# Mutating a minibinder against a Bacteroides sialidase family protein

A loop tyrosine, set among basic side chains and strands bearing isoleucines, distinguished the site on the target, a sialidase family protein from Bacteroides. The binder was a 64-residue minibinder that met it mainly through two helices.

Target sequence: RQGGINVDDQEAGEAIQGEGAQPILAIQPSILKHKDGRLQVLCRTRNAKIATSWSSDNGETWSKVTLSNVPNNNSGTDAVTMSDGRHILIYNHFSTLPGTPKGPRTPLCIAISEDGINWKPILTLEDSPISQYSYPSIIQGKDGKLHAIYTWRRQRIKYTEIDLSKFK

Starting binder: MSFDDEDDEEEVDEELELLAEALKAIGGDKSSPEFKLIMKMLQKIASESSENQEKVKKILKKIL

This is the structural model for those sequences.
Amino acid sequence: RQGGINVDDQEAGEAIQGEGAQPILAIQPSILKHKDGRLQVLCRTRNAKIATSWSSDNGETWSKVTLSNVPNNNSGTDAVTMSDGRHILIYNHFSTLPGTPKGPRTPLCIAISEDGINWKPILTLEDSPISQYSYPSIIQGKDGKLHAIYTWRRQRIKYTEIDLSKFK
Amino acid sequence: MSFDDEDDEEEVDEELELLAEALKAIGGDKSSPEFKLIMKMLQKIASESSENQEKVKKILKKIL
């Protein structure tokens, strides 16, 4: 069963068409909570970019799935809204390789956005071209810092803390 | 078309083993950042397929 977005919270974006566009195949949603009360999801895709959708009714209905400006290569992502309202995305900053919906799972990066639309990479956590960094997970801890885990080459779980106060 | 991918399934088995070991080490402290991070990762893995969902359920029943 293909479910890009949790059916309880949002529309699944299995094969949503834009005019003249390929279907967007989106899974593994991460939810962002915006200051204006809207919810946003970000999803891993096979369409070269992270997909997104919005809800103005607390997740009962969701807008047409579209592609964001953030590259994706069918690798897992995660996102979190911080207490100050800024949004954080952890992902592999690499699009697809020619002829395939996939690509390397490196580098592993952090991007930030105030509006959930314009994403700016701000940190490279890992960048070895011969490694893969998968299934990142990120939260904001009680200490105000970001805490993240990800797998390295399916051999280890790595952990890191990120203090964004140094980026102001 | 399916997002399920044979490479992802192979990664999942080894990653699930690592995650199960990490959950055992935490001892069920559900308030810890480590627990929250691992649960987010498991939720993403479970969403990939019904097969992965069952694998995740098995781990959670065994440990929690």
């Amino acid at each position: 069963r293909q479910g890009g977005i949790n059916v309880d919270d949002q529309e699944a974006g299995e094969a949503i068409q834009g005019e003249g566009a390929q279907p967007i195949l989106a899974i593994q949603p991460s939810i962002l909570k915006h200051k204006d009360g809207r919810l946003q999801v970000l999803c891993r895709t096979r369409n070269a970019k992270i997909a997104t959708s919005w809800s103005s009714d607390n997740g009962e209905t969701w807008s047409k799935v579209t592609l964001s400006n953030v590259p994706n290569n069918n690798s897992g992502t995660d996102a979190v809204t911080m207490s100050d309202g800024r949004h954080i995305l952890i992902y592999n900053h690499f699009s697809t390789l020619p002829g395939t919906p996939k690509g390397p799972r490196t580098p592993l990066c952090i991007a930030i956005s105030e509006d959930g639309i314009n994403w700016k990479p701000i940190l490279t956590l890992e960048d070895s071209p011969i490694s893969q960094y998968s299934y990142p997970s990120i939260i904001q801890g009680k200490d105000g810092k970001l805490h993240a885990i990800y797998t390295w080459r399916r051999q280890r779980i790595k952990y890191t803390e990120i203090d964004l106060s140094k980026f102001k | 078309m399916s997002f399920d991918d044979e490479d992802d399934e192979e990664e999942v088995d080894e990653e699930l083993e690592l995650l199960a070991e990490a959950l055992k080490a935490i001892g069920g402290d559900k308030s810890s950042p480590e627990f929250k991070l691992i649960m987010k990762m498991l939720q993403k893995i479970a969403s990939e397929s019904s097969e992965n969902q069952e694998k995740v359920k098995k781990i959670l029943k065994k440990i929690l």

Both helices initially touched that tyrosine, Y135. Every statement about binding below, like every structure, came from computation rather than measurement. Each round mutated the current lead, and mutations were carried forward only where stated.

## 1. F3W and K36T

The F3W/K36T variant was unchanged in predicted binding. The binder's opening loop lost its contact with target I27, while T36 in helix 2 lay against target I139 as lysine had. The I27 contact therefore appeared dispensable.

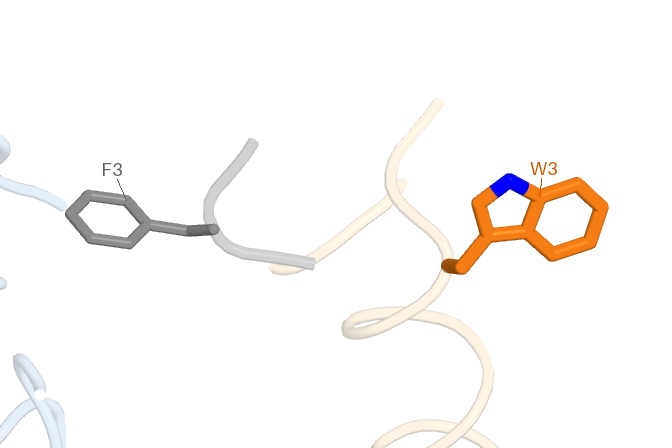
F3W, with the old binder overlaid on the new pose (old side chain gray, new orange); target residues, blue elsewhere, are too distant to appear. Only one of the repeated predictions is pictured each time, with dashes for its possible hydrogen bonds; the text follows the consensus of the predictions, so the two can differ.

## 2. D8E

Were the binder to take on D8E, the predicted result would be no change in binding. The longer acid in helix 1 lost the salt bridge to target R44, and the binder repositioned at no apparent cost.

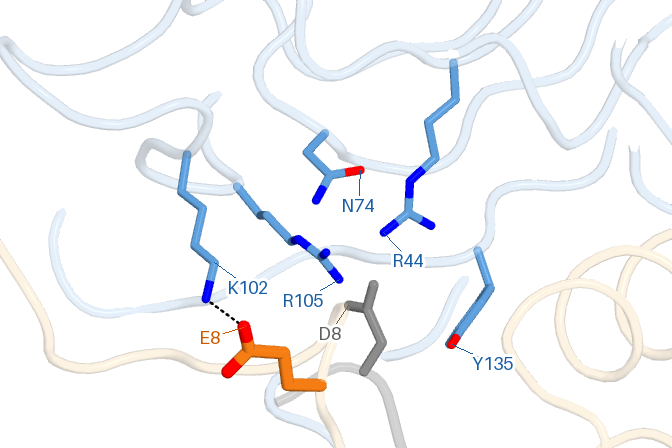
D8E near target R44, K102 and R105.

## 3. E10L and E11Y

With E10L and E11Y, modelled binding was unaffected. In helix 1, position 10 stayed unengaged, while Y11 kept contact with target R154 but gave up the salt bridge to target R105.

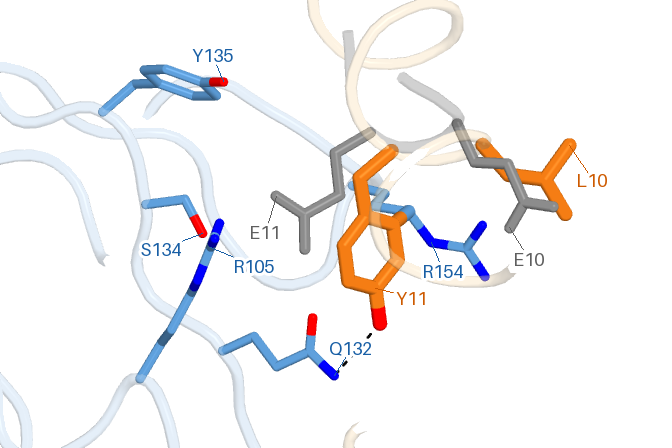
E11Y and E10L near target R105, Y135 and R154.

## 4. I38L

When I38L was applied, predicted binding stayed flat. Leucine in helix 2 rested against target I149, which isoleucine had only grazed, but the closer contact brought no evident benefit.

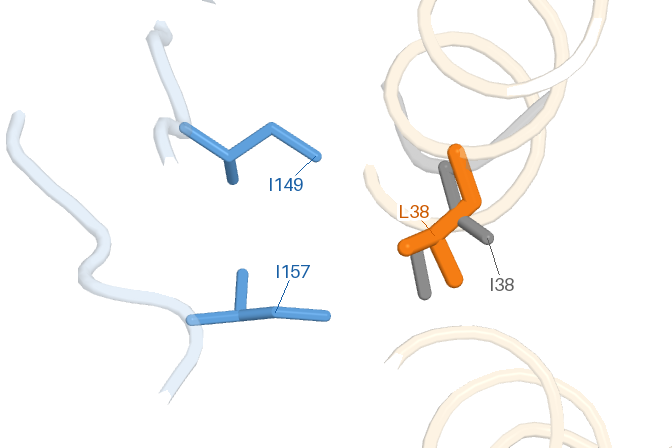
I38L beside target I149 and I157.

## 5. E10D and K44Y

The E10D/K44Y variant was severely impaired in predicted binding. Position 10 remained unengaged. In helix 2, Y44 still reached target Q28, S30 and D78, but lacked lysine's salt bridge to D78 and hydrogen bond to the target T77 backbone, and the binder moved. Losing the positive charge beside D78 was the likeliest cause.

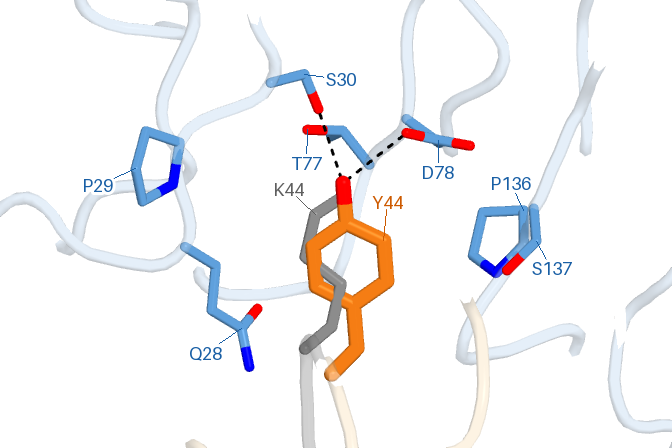
K44Y among target Q28, S30, T77 and D78.

## 6. E15Q

Adopting E15Q was predicted to improve binding, and the variant became the current lead. This helix 1 residue touched target Y135 and hydrogen-bonded to target T151 both before and after, so a neutral amide may have been cheaper to shield from water than a carboxylate. Binder D7 also gained a hydrogen bond to Y135.

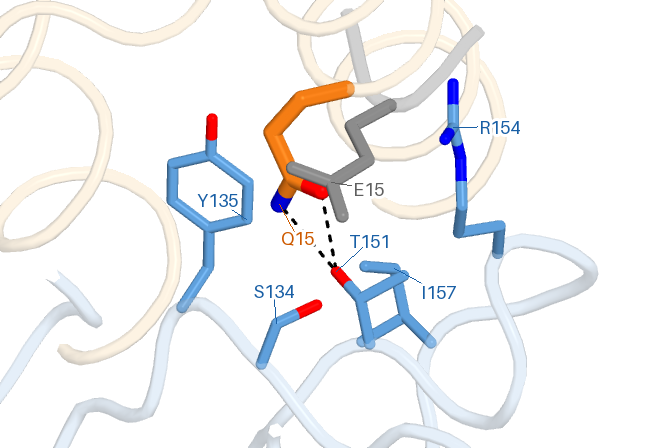
E15Q beside target Y135 and T151.

## 7. L18D and E34Q

With L18D and E34Q, computed binding suffered heavily. In helix 1, L18 had covered target Q155, R156 and I157; aspartate reached only R156, forming a salt bridge. Q34 in helix 2 drew back from target Y159, and binder D7 and E14 lost salt bridges as the binder moved. Lost hydrophobic contact at I157 plausibly contributed, although neither mutation was isolated.

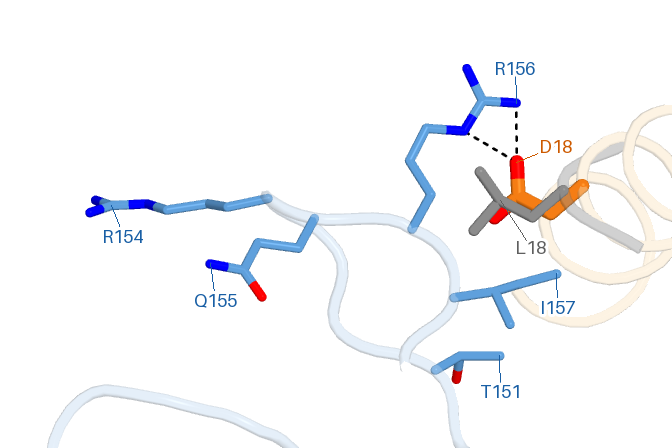
L18D beside target Q155, R156 and I157.

## 8. S2N and E6K

When S2N and E6K were applied, predicted binding held level. Neither loop position had engaged the target, and afterwards K6 merely brushed target I27.

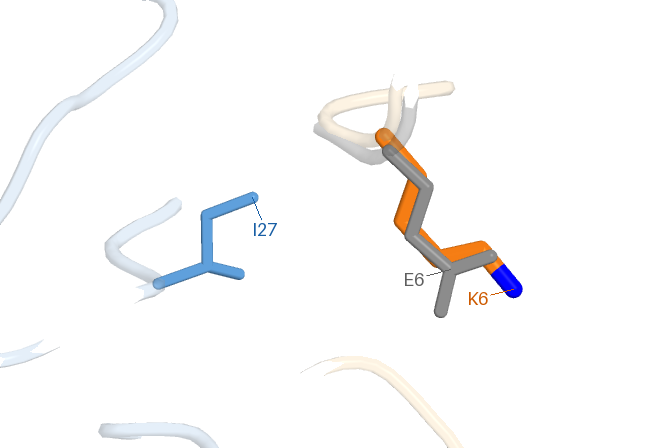
E6K near target I27.

## 9. D4V and M41Q

The D4V/M41Q variant was improved in modelled binding and became the current lead. Loop position 4 exchanged a backbone hydrogen bond with target R46 for contact with target K102. In helix 2, Q41 kept methionine's contact with target Y135 and added a hydrogen bond to target S137. The binder resettled, with its E11 hydrogen-bonding to Y135. Either mutation could have supplied the gain.

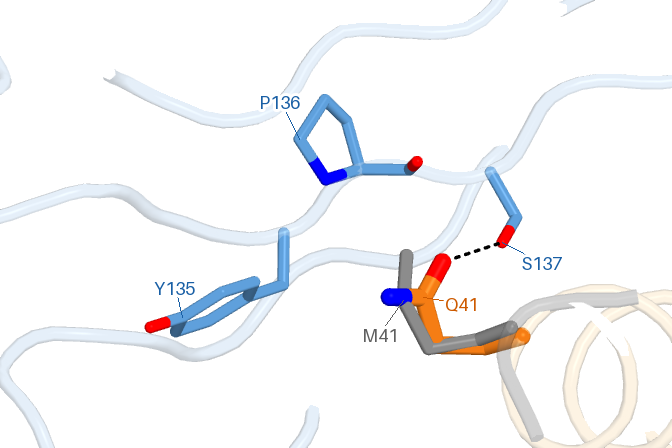
M41Q beside target Y135, P136 and S137.

## 10. D5T

Taking on D5T produced no change in predicted binding. Although the binder moved, this loop position stayed peripheral, trading glancing contacts with target K102, R105 and R154 for one with target N74.

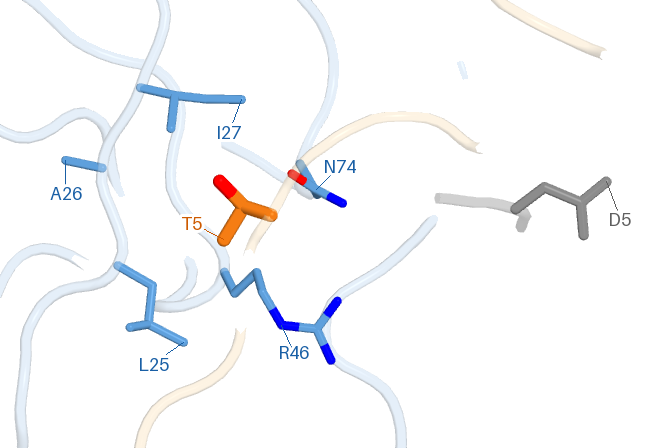
D5T near target R46 and N74, with the old binder overlaid on the new pose.

## 11. Q41F and S49Q

With Q41F and S49Q, predicted binding suffered. F41 still lay against target Y135 but lost the hydrogen bond to target S137, and the binder shifted. Loop position 49 stayed clear of the target, which pointed tentatively to the phenylalanine.

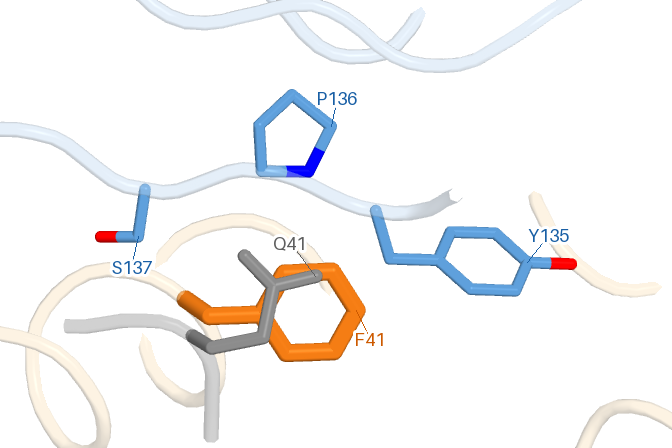
Q41F beside target Y135, P136 and S137.

## 12. Q41L

When Q41L was applied, computed binding stayed flat. Leucine likewise kept target Y135 and lost the bond to target S137. That bond thus seemed inessential, making phenylalanine's bulk or shape a better explanation for the preceding round.

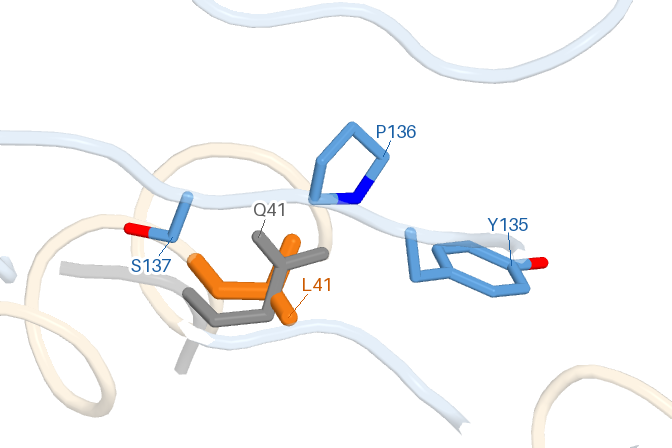
Q41L beside target Y135, P136 and S137.

## 13. L37K

The L37K variant was drastically impaired in predicted binding. L37 in helix 2 had nestled in a largely hydrophobic target patch that included I139, H147, I149 and Y159. The variant could not be placed reliably, so its contacts were unknown, but burying a charge there was probably costly.

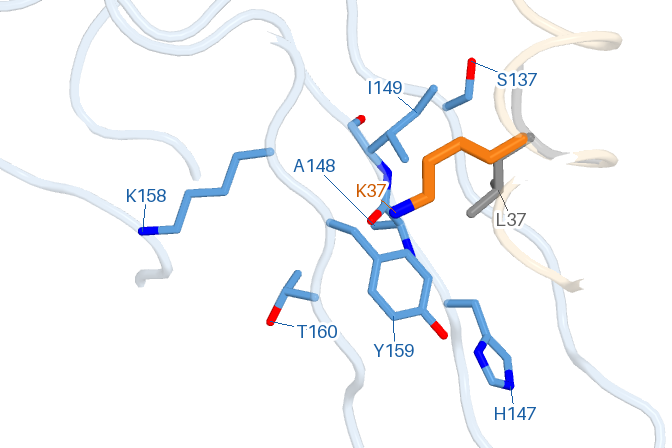
L37K overlaid on the earlier pose, near target H147, I149 and Y159.

## 14. V12L and L37A

Adopting V12L and L37A was predicted to improve binding, and both entered the current lead. Position 12 in helix 1 made no lasting target contact in either form. A37 retained only target I149, but as the binder resettled, its I38 met I149, its Q41 gained a backbone hydrogen bond with target S137, and its D8 replaced D7 opposite target R44. The smaller residue may have let helix 2 seat better, though V12L could have contributed.

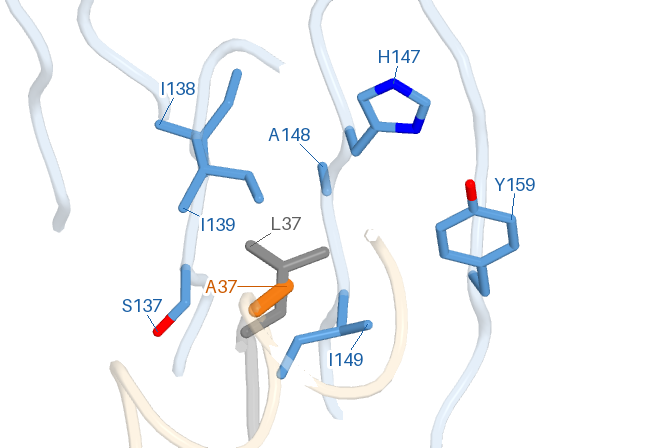
L37A against target S137, I139, I149 and Y159.

## 15. S49D

With S49D, modelled binding was unaffected. Neither side chain at this loop position engaged the target, leaving the added charge without a partner there.

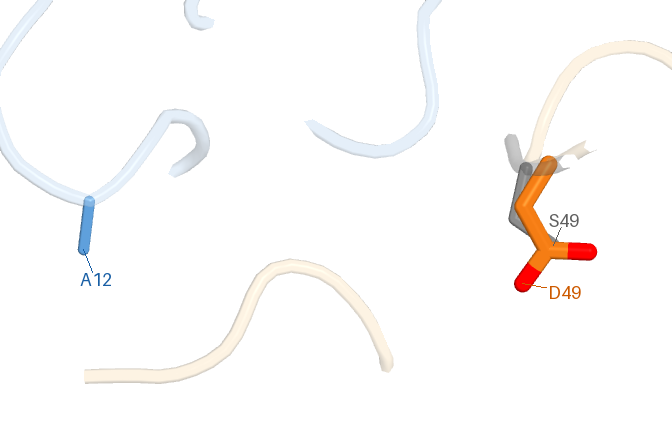
S49D near target A12.

## 16. E11H and A37L

When E11H and A37L were applied, predicted binding went down. H11 exchanged a salt bridge with target R105 and a hydrogen bond with target Y135 for a hydrogen bond with target R154. L37 regained its broad contacts, but the binder shifted and its Q41 lost the backbone bond with target S137. The two effects could not be separated.

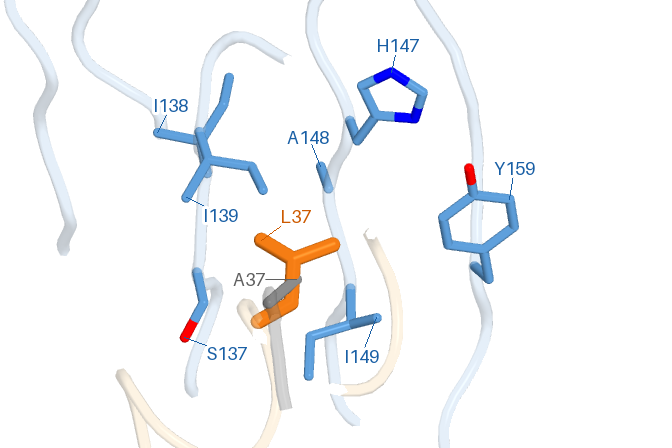
A37L against target S137, I139, I149 and Y159.

## 17. E34Q and Q43K

The E34Q/Q43K variant was unchanged in computed binding. In helix 2, Q34 kept contact with target Y159 and position 43 remained uninvolved. Tolerance of E34Q here suggested that L18D had driven the loss in round 7.

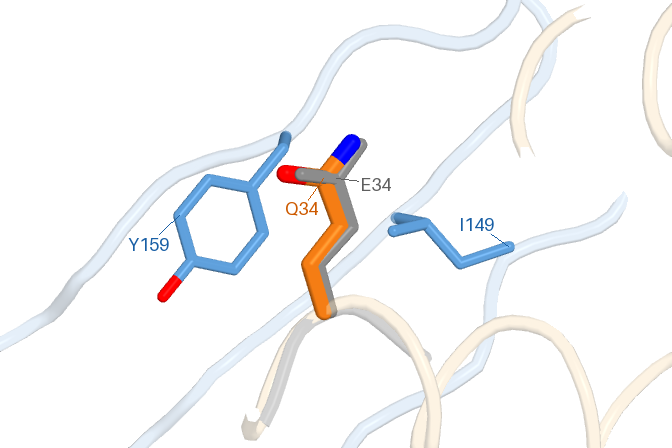
E34Q beside target I149 and Y159.

## 18. E34I and A37E

Were the binder to take on E34I and A37E, the expected result would be a large loss of binding. I34 still touched target Y159. E37 reached beyond alanine's contact to hydrogen-bond with target S137 and nearby backbone, while the binder moved and its I38 left target I149. As with lysine, the cost of burying a charge probably dominated.

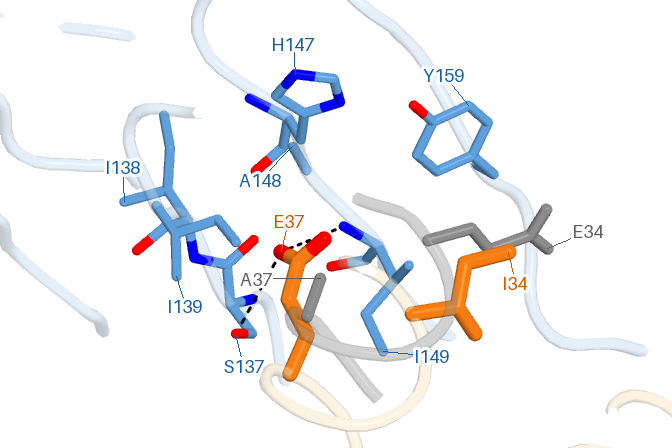
A37E and E34I against target S137, I138, I149 and Y159.

## 19. F3T and Q41W

With F3T and Q41W, predicted binding suffered. Loop position 3 was unengaged before and after. W41 lay against target Y135 and S137 without glutamine's hydrogen bonds. Because leucine had been tolerated, aromatic bulk was again the more plausible cause.

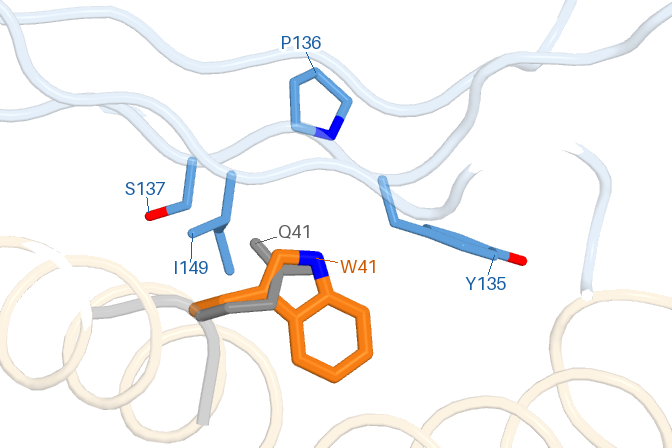
Q41W beside target Y135, S137 and I149.

## The final design

The best design emerged from round 14. It carried D4V, V12L, E15Q, L37A and M41Q, and was predicted to bind far better than the start, through a confidently modelled interface.

Final binder: MSFVDEDDEEELDEQLELLAEALKAIGGDKSSPEFKAIMKQLQKIASESSENQEKVKKILKKIL

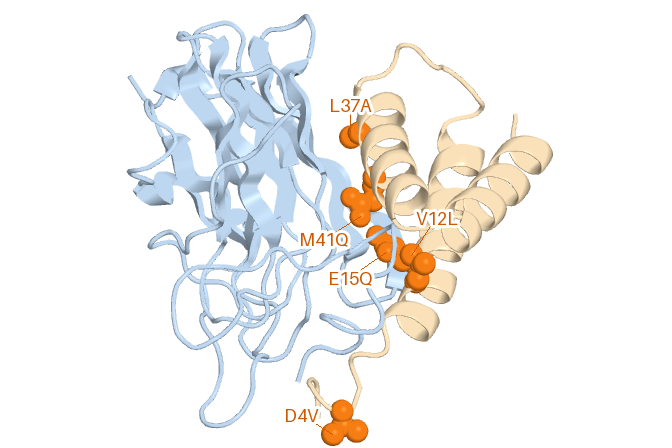
The final complex, with the target pale blue, the binder pale orange and side chains that differ from the start as orange spheres.

## What the target wants from a binder

On binder helix 1, the predictions favored a neutral amide at position 15 against target Y135 and a hydrophobic residue at 18 over target I157. Acids at 8, 11 and 14 paired with target R44, R105 and R154, although those at 8 and 11 could lose their salt bridges without evident cost.

On binder helix 2, they favored lysine at 44, which joined binder K40 in pairing with target D78. Position 37 was best uncharged, with alanine facing target I149 in the final design, and position 41 suited a medium-sized side chain, glutamine or leucine, beside target Y135.

The predictions argued against either charge at binder position 37 and, on the less direct evidence of paired mutations, against aspartate at 18, aromatic rings at 41 and removal of the positive charge at 44.